Nanobody swaps against a helix-turn-helix regulator

The surface this nanobody covers is formed mainly by two helical stretches of a helix-turn-helix transcriptional regulator from an Actinomycetes bacterium. It combines nonpolar side chains, from alanine, proline and phenylalanine, with charged ones from arginine and glutamate.

The target sequence is: MVQYSTTVDRAFAALADPTRRAVLERLGSGSATISELAEPFGMSLTGMKKHIRLLEEARLVTTEKVGRVRRCMLAPYAFKGISTWLQRLDRFAHVVEQTKGDR

The starting nanobody, 120 residues long, is: QVQLQESGGGLVQAGGSLRLSCAASGSTSGIYATGWYRQAPGKQRELLASIFSNGGTTYADSVKDRFTISRDNAKNTVYLQINSLKPEDTAVYYCNSYTVLPGGSTEKYWGQGTQVTVSS

Backbone model:
């Protein structure tokens, strides 16, 4: 029986989209406005806001008002749930590897 | 600083194809996206396609069935394959880069452009 939190499910769903992955990689290098994120995609501000909302719901991104603009940034501990889940899989794969030669 | 040089333009008959190249030099490690644009006389510059550092691509609806953007990492070069060319595709084609600077700001750099002329 595999148990996941709703947050981990949303994080994997958010990462399944190439646009959102590119956004997250950009935010790994520092904060950006919605306009700055949208421009290389040729995307409307409304279109990018929808992606940012999904990333916020997945707790991968936070936004903050700085002066008159809203800046996007990676959330604190954004990938903790995914990392923890992958560590569990790695431990399971390690156990299988250690027993494959036992007879 | 990033420097961009386009090449591969020229005169081609309608229905033909060209491969445009955008060679990047300088401080290229911060490039997170490279885009191809075109500008016909008297018109605004329009985005045609972008390729991101993670390999993702986007296309304008007007060209998505005829144009393909790609990248050769070894050459720091982004290509635009432009197929089934029409006289309406006649324009100067530009590439740009979106580069993240230290501190997180984004700078845009433009090439000087390459002319594509499609004869009927």
């Amino acid at each position: 029986m595999v148990q996941y939190s709703t947050t981990v499910d949303r994080a994997f769903a958010a990462l399944a989209d190439p646009t959102r992955r590119a956004v997250l990689e950009r935010l790994g290098s520092g904060s950006a406005t919605i306009s700055e994120l949208a421009e290389p995609f040729g995307m409307s501000l409304t279109g990018m806001k929808k992606h940012i909302r999904l990333l916020e719901e997945a707790r991968l991104v936070t936004t903050e008002k700085v002066g008159r603009v809203r800046r996007c940034m990676l959330a604190p501990y954004a990938f903790k749930g995914i990392s923890t889940w992958l560590q569990r899989l790695d431990r399971f794969a390690h156990v299988v590897e250690q027993t494959k030669g036992d007879r | 600083q990033v420097q961009l040089q386009e090449s591969g333009g020229g005169l081609v008959q309608a229905g033909g194809s060209l491969r445009l190249s955008c060679a990047a030099s300088g401080s290229t490690s911060g490039i997170y996206a490279t885009g191809w644009y075109r500008q016909a006389p008297g018109k605004q510059r329009e985005l045609l396609a972008s390729i991101f550092s993670n390999g993702g691509t986007t296309y304008a609806d007007s060209v998505k069935d005829r144009f393909t953007i790609s990248r050769d990492n070894a050459k720091n070069t982004v290509y635009l394959q432009i197929n089934s060319l029409k006289p309406e595709d006649t324009a100067v084609y530009y590439c740009n880069s979106y580069t993240v600077l230290p501190g997180g700001s984004t700078e845009k750099y433009w090439g000087q452009g390459t002319q594509v002329t499609v004869s009927s």

Residues are numbered sequentially along each chain, not by an antibody scheme. All structures and outcomes here are computed predictions about the interface, not measurements.

At the start, the binder uses all three of its binding loops, the CDRs. Tyr32 and Ala33 of CDR1 lie against target Pro40, CDR2 spans target Ala22, Glu25, Pro40 and Phe41, and CDR3 meets target Arg26, Ser29, Glu39 and Pro40. Each candidate makes one swap in the best design so far, called the parent.

The first candidate carries T58N, in CDR2, and its predicted engagement of the target is about unchanged. Thr58 rests against target Phe41, whereas asparagine hydrogen-bonds to that residue's backbone. One kind of contact appears to make up for the other, and the parent keeps threonine.

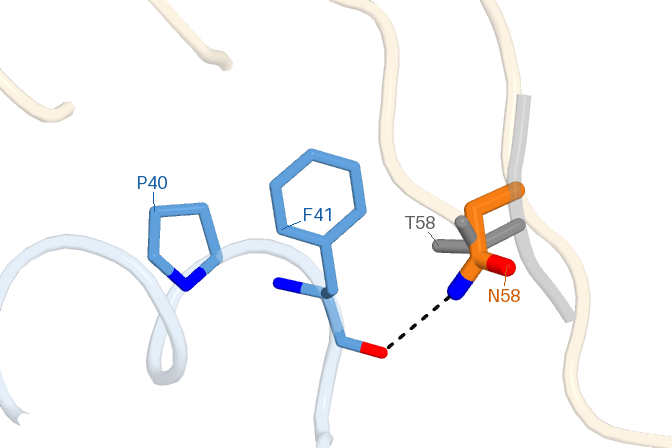
T58N is shown with the old side chain in gray, the new one in orange, and target Pro40 and Phe41 in blue. In every panel, a dashed line is a polar contact in that particular model; the text follows the consensus of the predictions, so the two can differ.

Relative to the parent, G104F in CDR3 is predicted to disfavor complex formation. Phenylalanine reaches target Ser29 and Gly30, but the hydrogen bond from the Gly104 backbone to target Arg26 disappears. Glycine allows backbone shapes that other residues resist, which may matter in this loop, and it is retained.

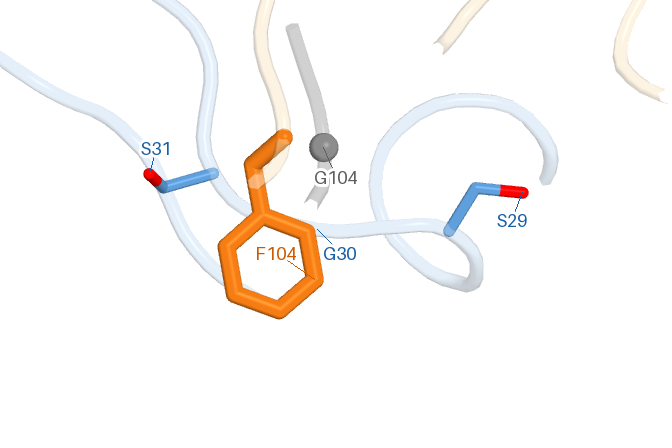
G104F is shown with target Ser29, Gly30 and Ser31.

In the modelled complex, the S105L candidate binds about as favorably as the parent. Ser105, in CDR3, only grazes target Arg26, and leucine finds no lasting contact. A larger nonpolar side chain presumably offers little with nothing to lie against, and the swap is set aside.

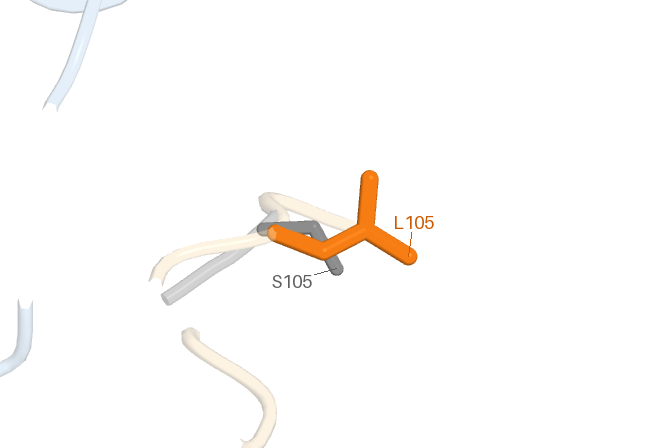
S105L is shown, with no target residue near enough to draw.

With S50Y, in CDR2, predicted engagement wanes sharply. Ser50 hydrogen-bonds to the backbone of target Pro40, while the tyrosine candidate cannot be placed reliably on the target. The ring may be too large for a site so close to the target's main chain, so serine stays.

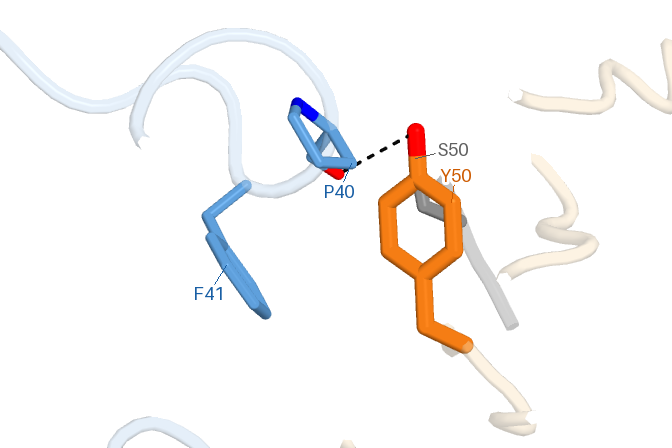
S50Y is shown with target Pro40 and Phe41.

F52Y, also in CDR2, is expected to disfavor complex formation strongly. Phe52 sits against target Ala22, Pro40 and Phe41, and tyrosine loses the contact with Pro40. The only addition is a hydroxyl, which is probably hard to accommodate on this nonpolar patch. The parent keeps phenylalanine.

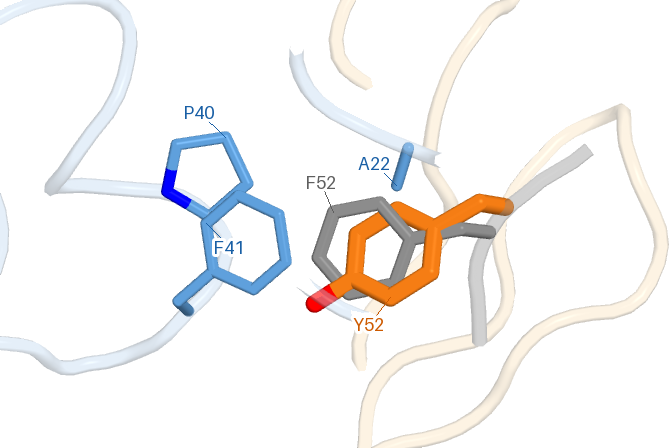
F52Y is shown with target Ala22, Pro40 and Phe41.

The T58V candidate is computed to bind about as well as the parent. Valine has nearly the shape of threonine and leans on target Phe41 as threonine does. The hydroxyl at binder position 58 thus looks dispensable, but removing it gains nothing and the parent stands.

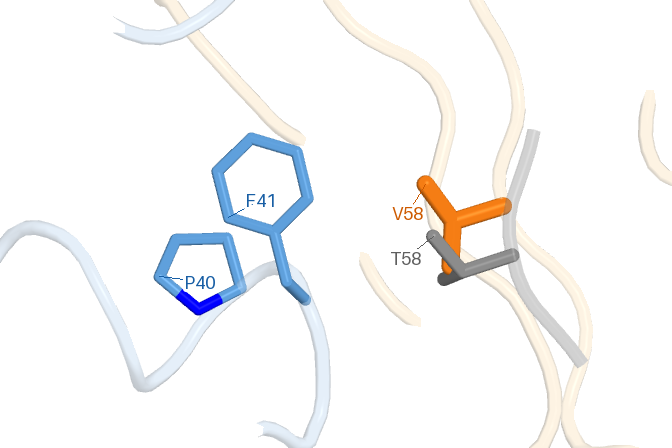
T58V is shown with target Pro40 and Phe41.

Predicted engagement holds roughly steady with A33Q, in CDR1. Glutamine keeps alanine's contact with target Pro40 and adds a hydrogen bond to its backbone. Binder Tyr32 now touches target Ala22 and bonds to its backbone, and binder Ser53 bonds to target Glu25. However, binder Thr58 and Lys108 lose their packing against target Phe41 and Glu39, respectively. Gains and losses seem to cancel, and the swap is not kept.

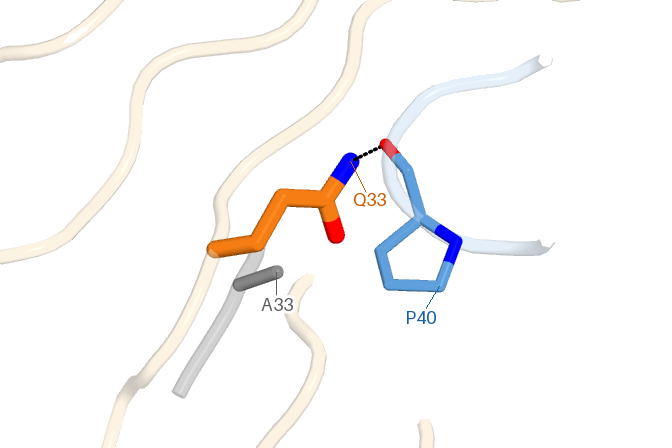
A33Q is shown with target Pro40.

Relative to the parent, S105P is predicted to favor complex formation. Serine only brushes target Arg26, and proline makes no persistent contact of its own. The change lies nearby: binder Gly103 gains a backbone-to-backbone hydrogen bond with target Ser29, while binder Gly104 loses its bond to target Arg26. Since leucine here made no difference, proline's ring may help by restricting the backbone and settling CDR3 into a useful shape. This candidate becomes the parent.

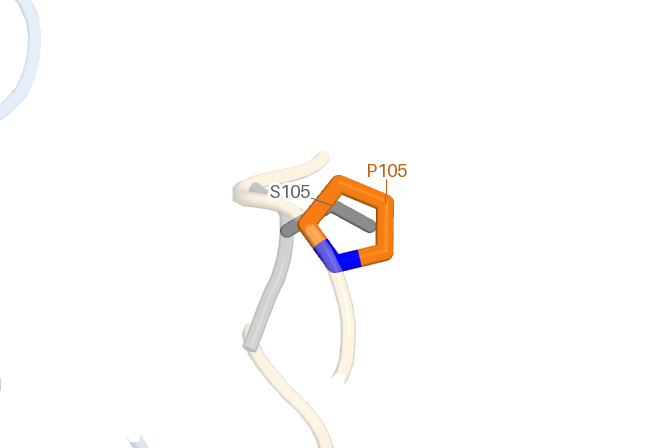
S105P is shown, with no target residue close enough to appear.

In the model, the P102N candidate binds about as favorably as this new parent. Pro102, in CDR3, skims target Ser29, and asparagine is similarly tenuous against target Gly28 and Ser29. Neither seems to contribute much directly, and proline remains.

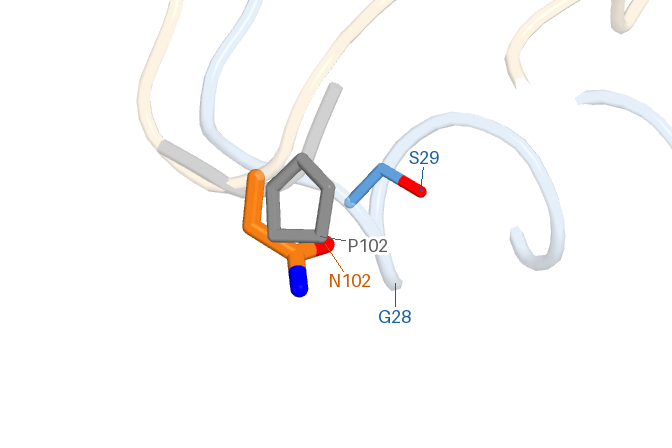
P102N is shown with target Gly28 and Ser29.

When F52Y is made in the parent carrying S105P, predicted engagement again falls steeply. Tyrosine once more keeps target Ala22 and Phe41 but loses Pro40. The altered CDR3 evidently does not compensate, and the swap is dropped.

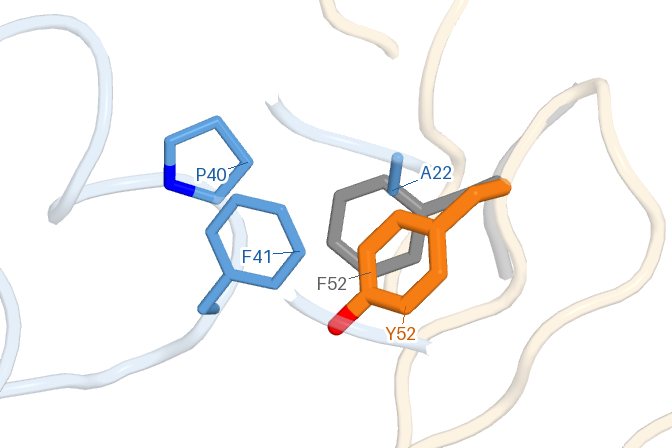
F52Y is shown beside target Ala22, Pro40 and Phe41.

S53A, in CDR2, is predicted to leave complex formation essentially unaffected. In the current parent Ser53 hydrogen-bonds to target Glu25, whereas alanine has no stable contact. Such a bond can be worth little if water serves both partners equally well, which may be the case here. Serine stays.

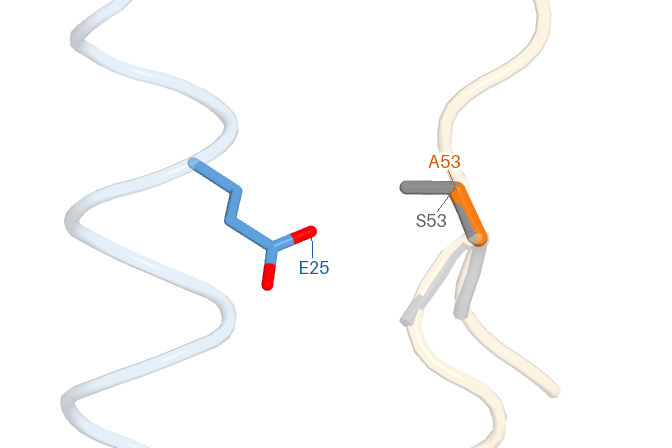
S53A is shown with target Glu25.

The Y98L candidate is modelled to bind less favorably than the parent. Tyr98, in CDR3, lies against target Glu39 and Pro40 and hydrogen-bonds to the glutamate, while leucine retains only Pro40. Both the ring's reach and its hydroxyl may matter, though this swap cannot separate them. Tyrosine is retained.

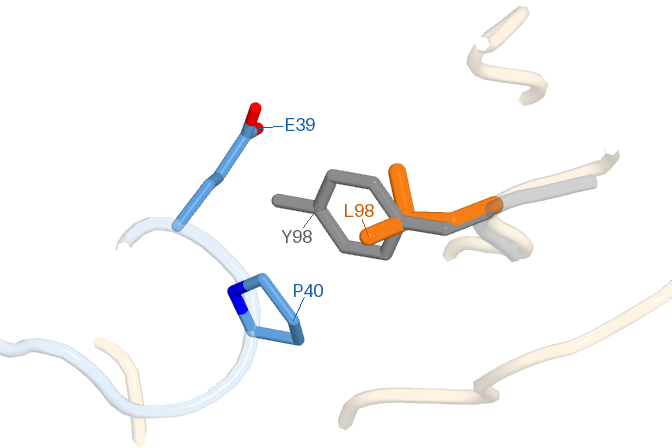
Y98L is shown with target Glu39 and Pro40.

With S50T, computed engagement persists at about the same level. Threonine preserves the hydrogen bond to the backbone of target Pro40 and also nestles against that residue, although binder Tyr98 loses its bond to target Glu39. A small side chain bearing a hydroxyl seems to suit the site, and the parent is unchanged.

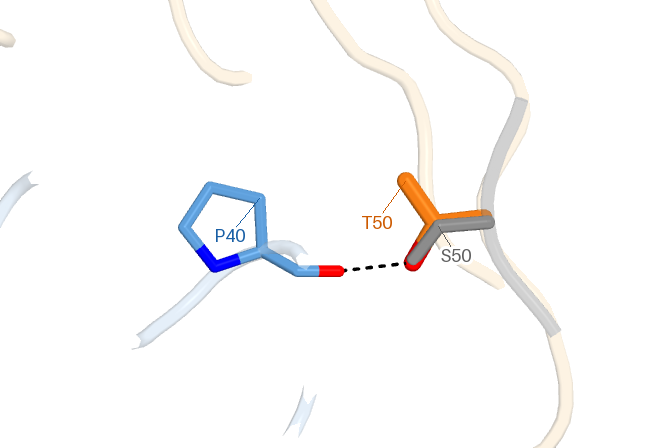
S50T is shown with target Pro40.

F52Q is predicted to weigh heavily against complex formation. Like tyrosine, glutamine holds target Ala22 and Phe41 but loses Pro40. Elsewhere, binder Ala33 and Leu47 pick up target Phe41 and Gly42, respectively, and binder Asn54 trades contact with target Glu25 for a hydrogen bond to the backbone of target Pro18. These additions apparently cannot replace a fully nonpolar ring, so Phe52 stays.

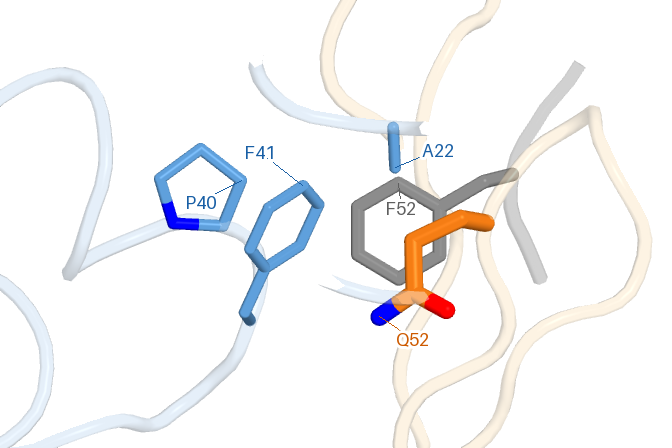
F52Q is shown with target Ala22, Pro40 and Phe41.

The S50K candidate is computed to bind far less favorably than the parent. Where serine bonds to the backbone of target Pro40, lysine yields no trustworthy arrangement of the complex, so its contacts cannot be read. Lysine and tyrosine differ chemically but are both much larger than serine or threonine, which suggests a lack of room. The swap is discarded.

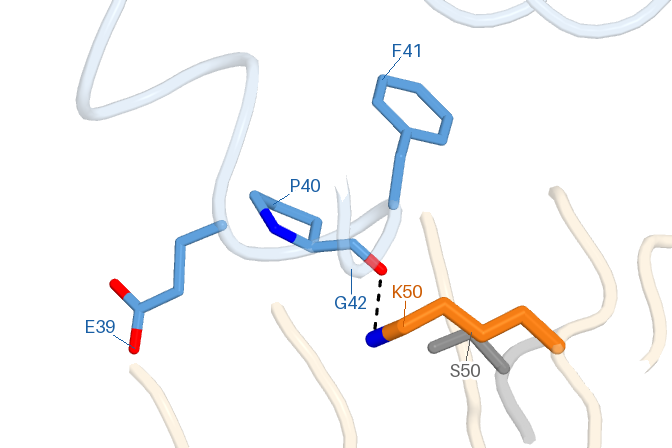
S50K is shown with target Glu39, Pro40, Phe41 and Gly42.

Predicted engagement is little changed by L101M, in CDR3. Leucine and methionine each make only glancing contact with target Ser29, so this exchange of nonpolar side chains probably alters little at the interface. The parent keeps leucine.

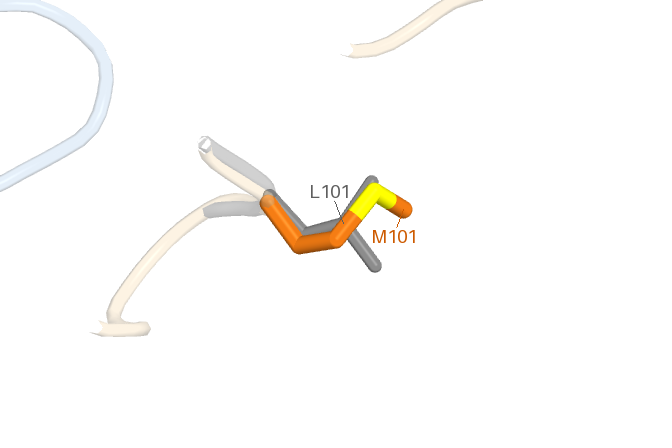
L101M is shown, with no target residue within drawing distance.

Relative to the parent, Y32W in CDR1 is expected to favor complex formation. Tyr32 touches target Arg26 and Pro40. Tryptophan keeps both, extends to target Ala22, Leu37 and Phe41, and hydrogen-bonds to the Ala22 backbone. Binder Asn54 also exchanges its packing against target Glu25 for a hydrogen bond made through its own backbone. Tryptophan's broad double ring, with an NH donor, seems well suited to bridging the two helical stretches. This candidate becomes the parent.

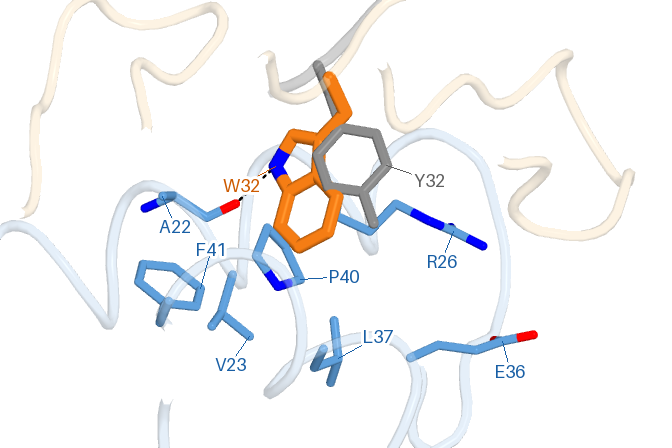
Y32W is shown with target Ala22, Val23, Arg26, Glu36, Leu37, Pro40 and Phe41.

In the modelled complex, the W32F candidate binds far less favorably than its parent. Phenylalanine reaches only target Arg26 and Pro40, and its ring cannot donate the bond to target Ala22. Binder Lys108 gains packing against target Glu39, but binder Ala33 leaves target Pro40, and binder Ser53 and Asn54 lose their bonds to target Glu25. Being aromatic is apparently not enough here, and tryptophan stays.

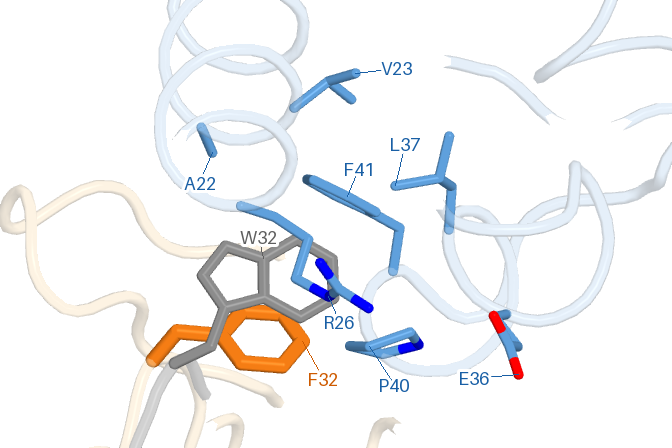
W32F is shown with target Ala22, Val23, Arg26, Glu36, Leu37, Pro40 and Phe41.

The best design overall carries Y32W/S105P. It is predicted to bind far more favorably than the starting nanobody, and its interface is modelled with confidence.

Its sequence is: QVQLQESGGGLVQAGGSLRLSCAASGSTSGIWATGWYRQAPGKQRELLASIFSNGGTTYADSVKDRFTISRDNAKNTVYLQINSLKPEDTAVYYCNSYTVLPGGPTEKYWGQGTQVTVSS

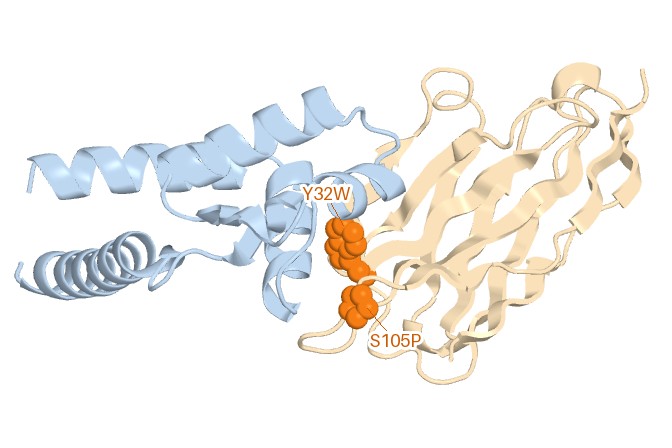
The whole final complex is shown with the target in pale blue, the binder in pale orange and the Y32W/S105P side chains as orange spheres.

The predictions favor a binder that covers the target's nonpolar Ala22, Pro40 and Phe41 with well-matched rings. At binder position 32 that means tryptophan, which also reaches target Leu37 and bonds to the target backbone, and at 52 it means phenylalanine. They favor a small serine or threonine at binder position 50, bonding to the backbone of target Pro40, and tyrosine at 98, engaging target Glu39 alongside a salt bridge from binder Lys108. In CDR3 they favor glycine at 104 and proline at 105, probably for loop shape, while binder positions 33, 53, 58, 101 and 102 tolerate the swaps tried without benefit. They argue against bulk at binder positions 50 and 104, polar groups at 52, and smaller, purely nonpolar side chains at 32 and 98.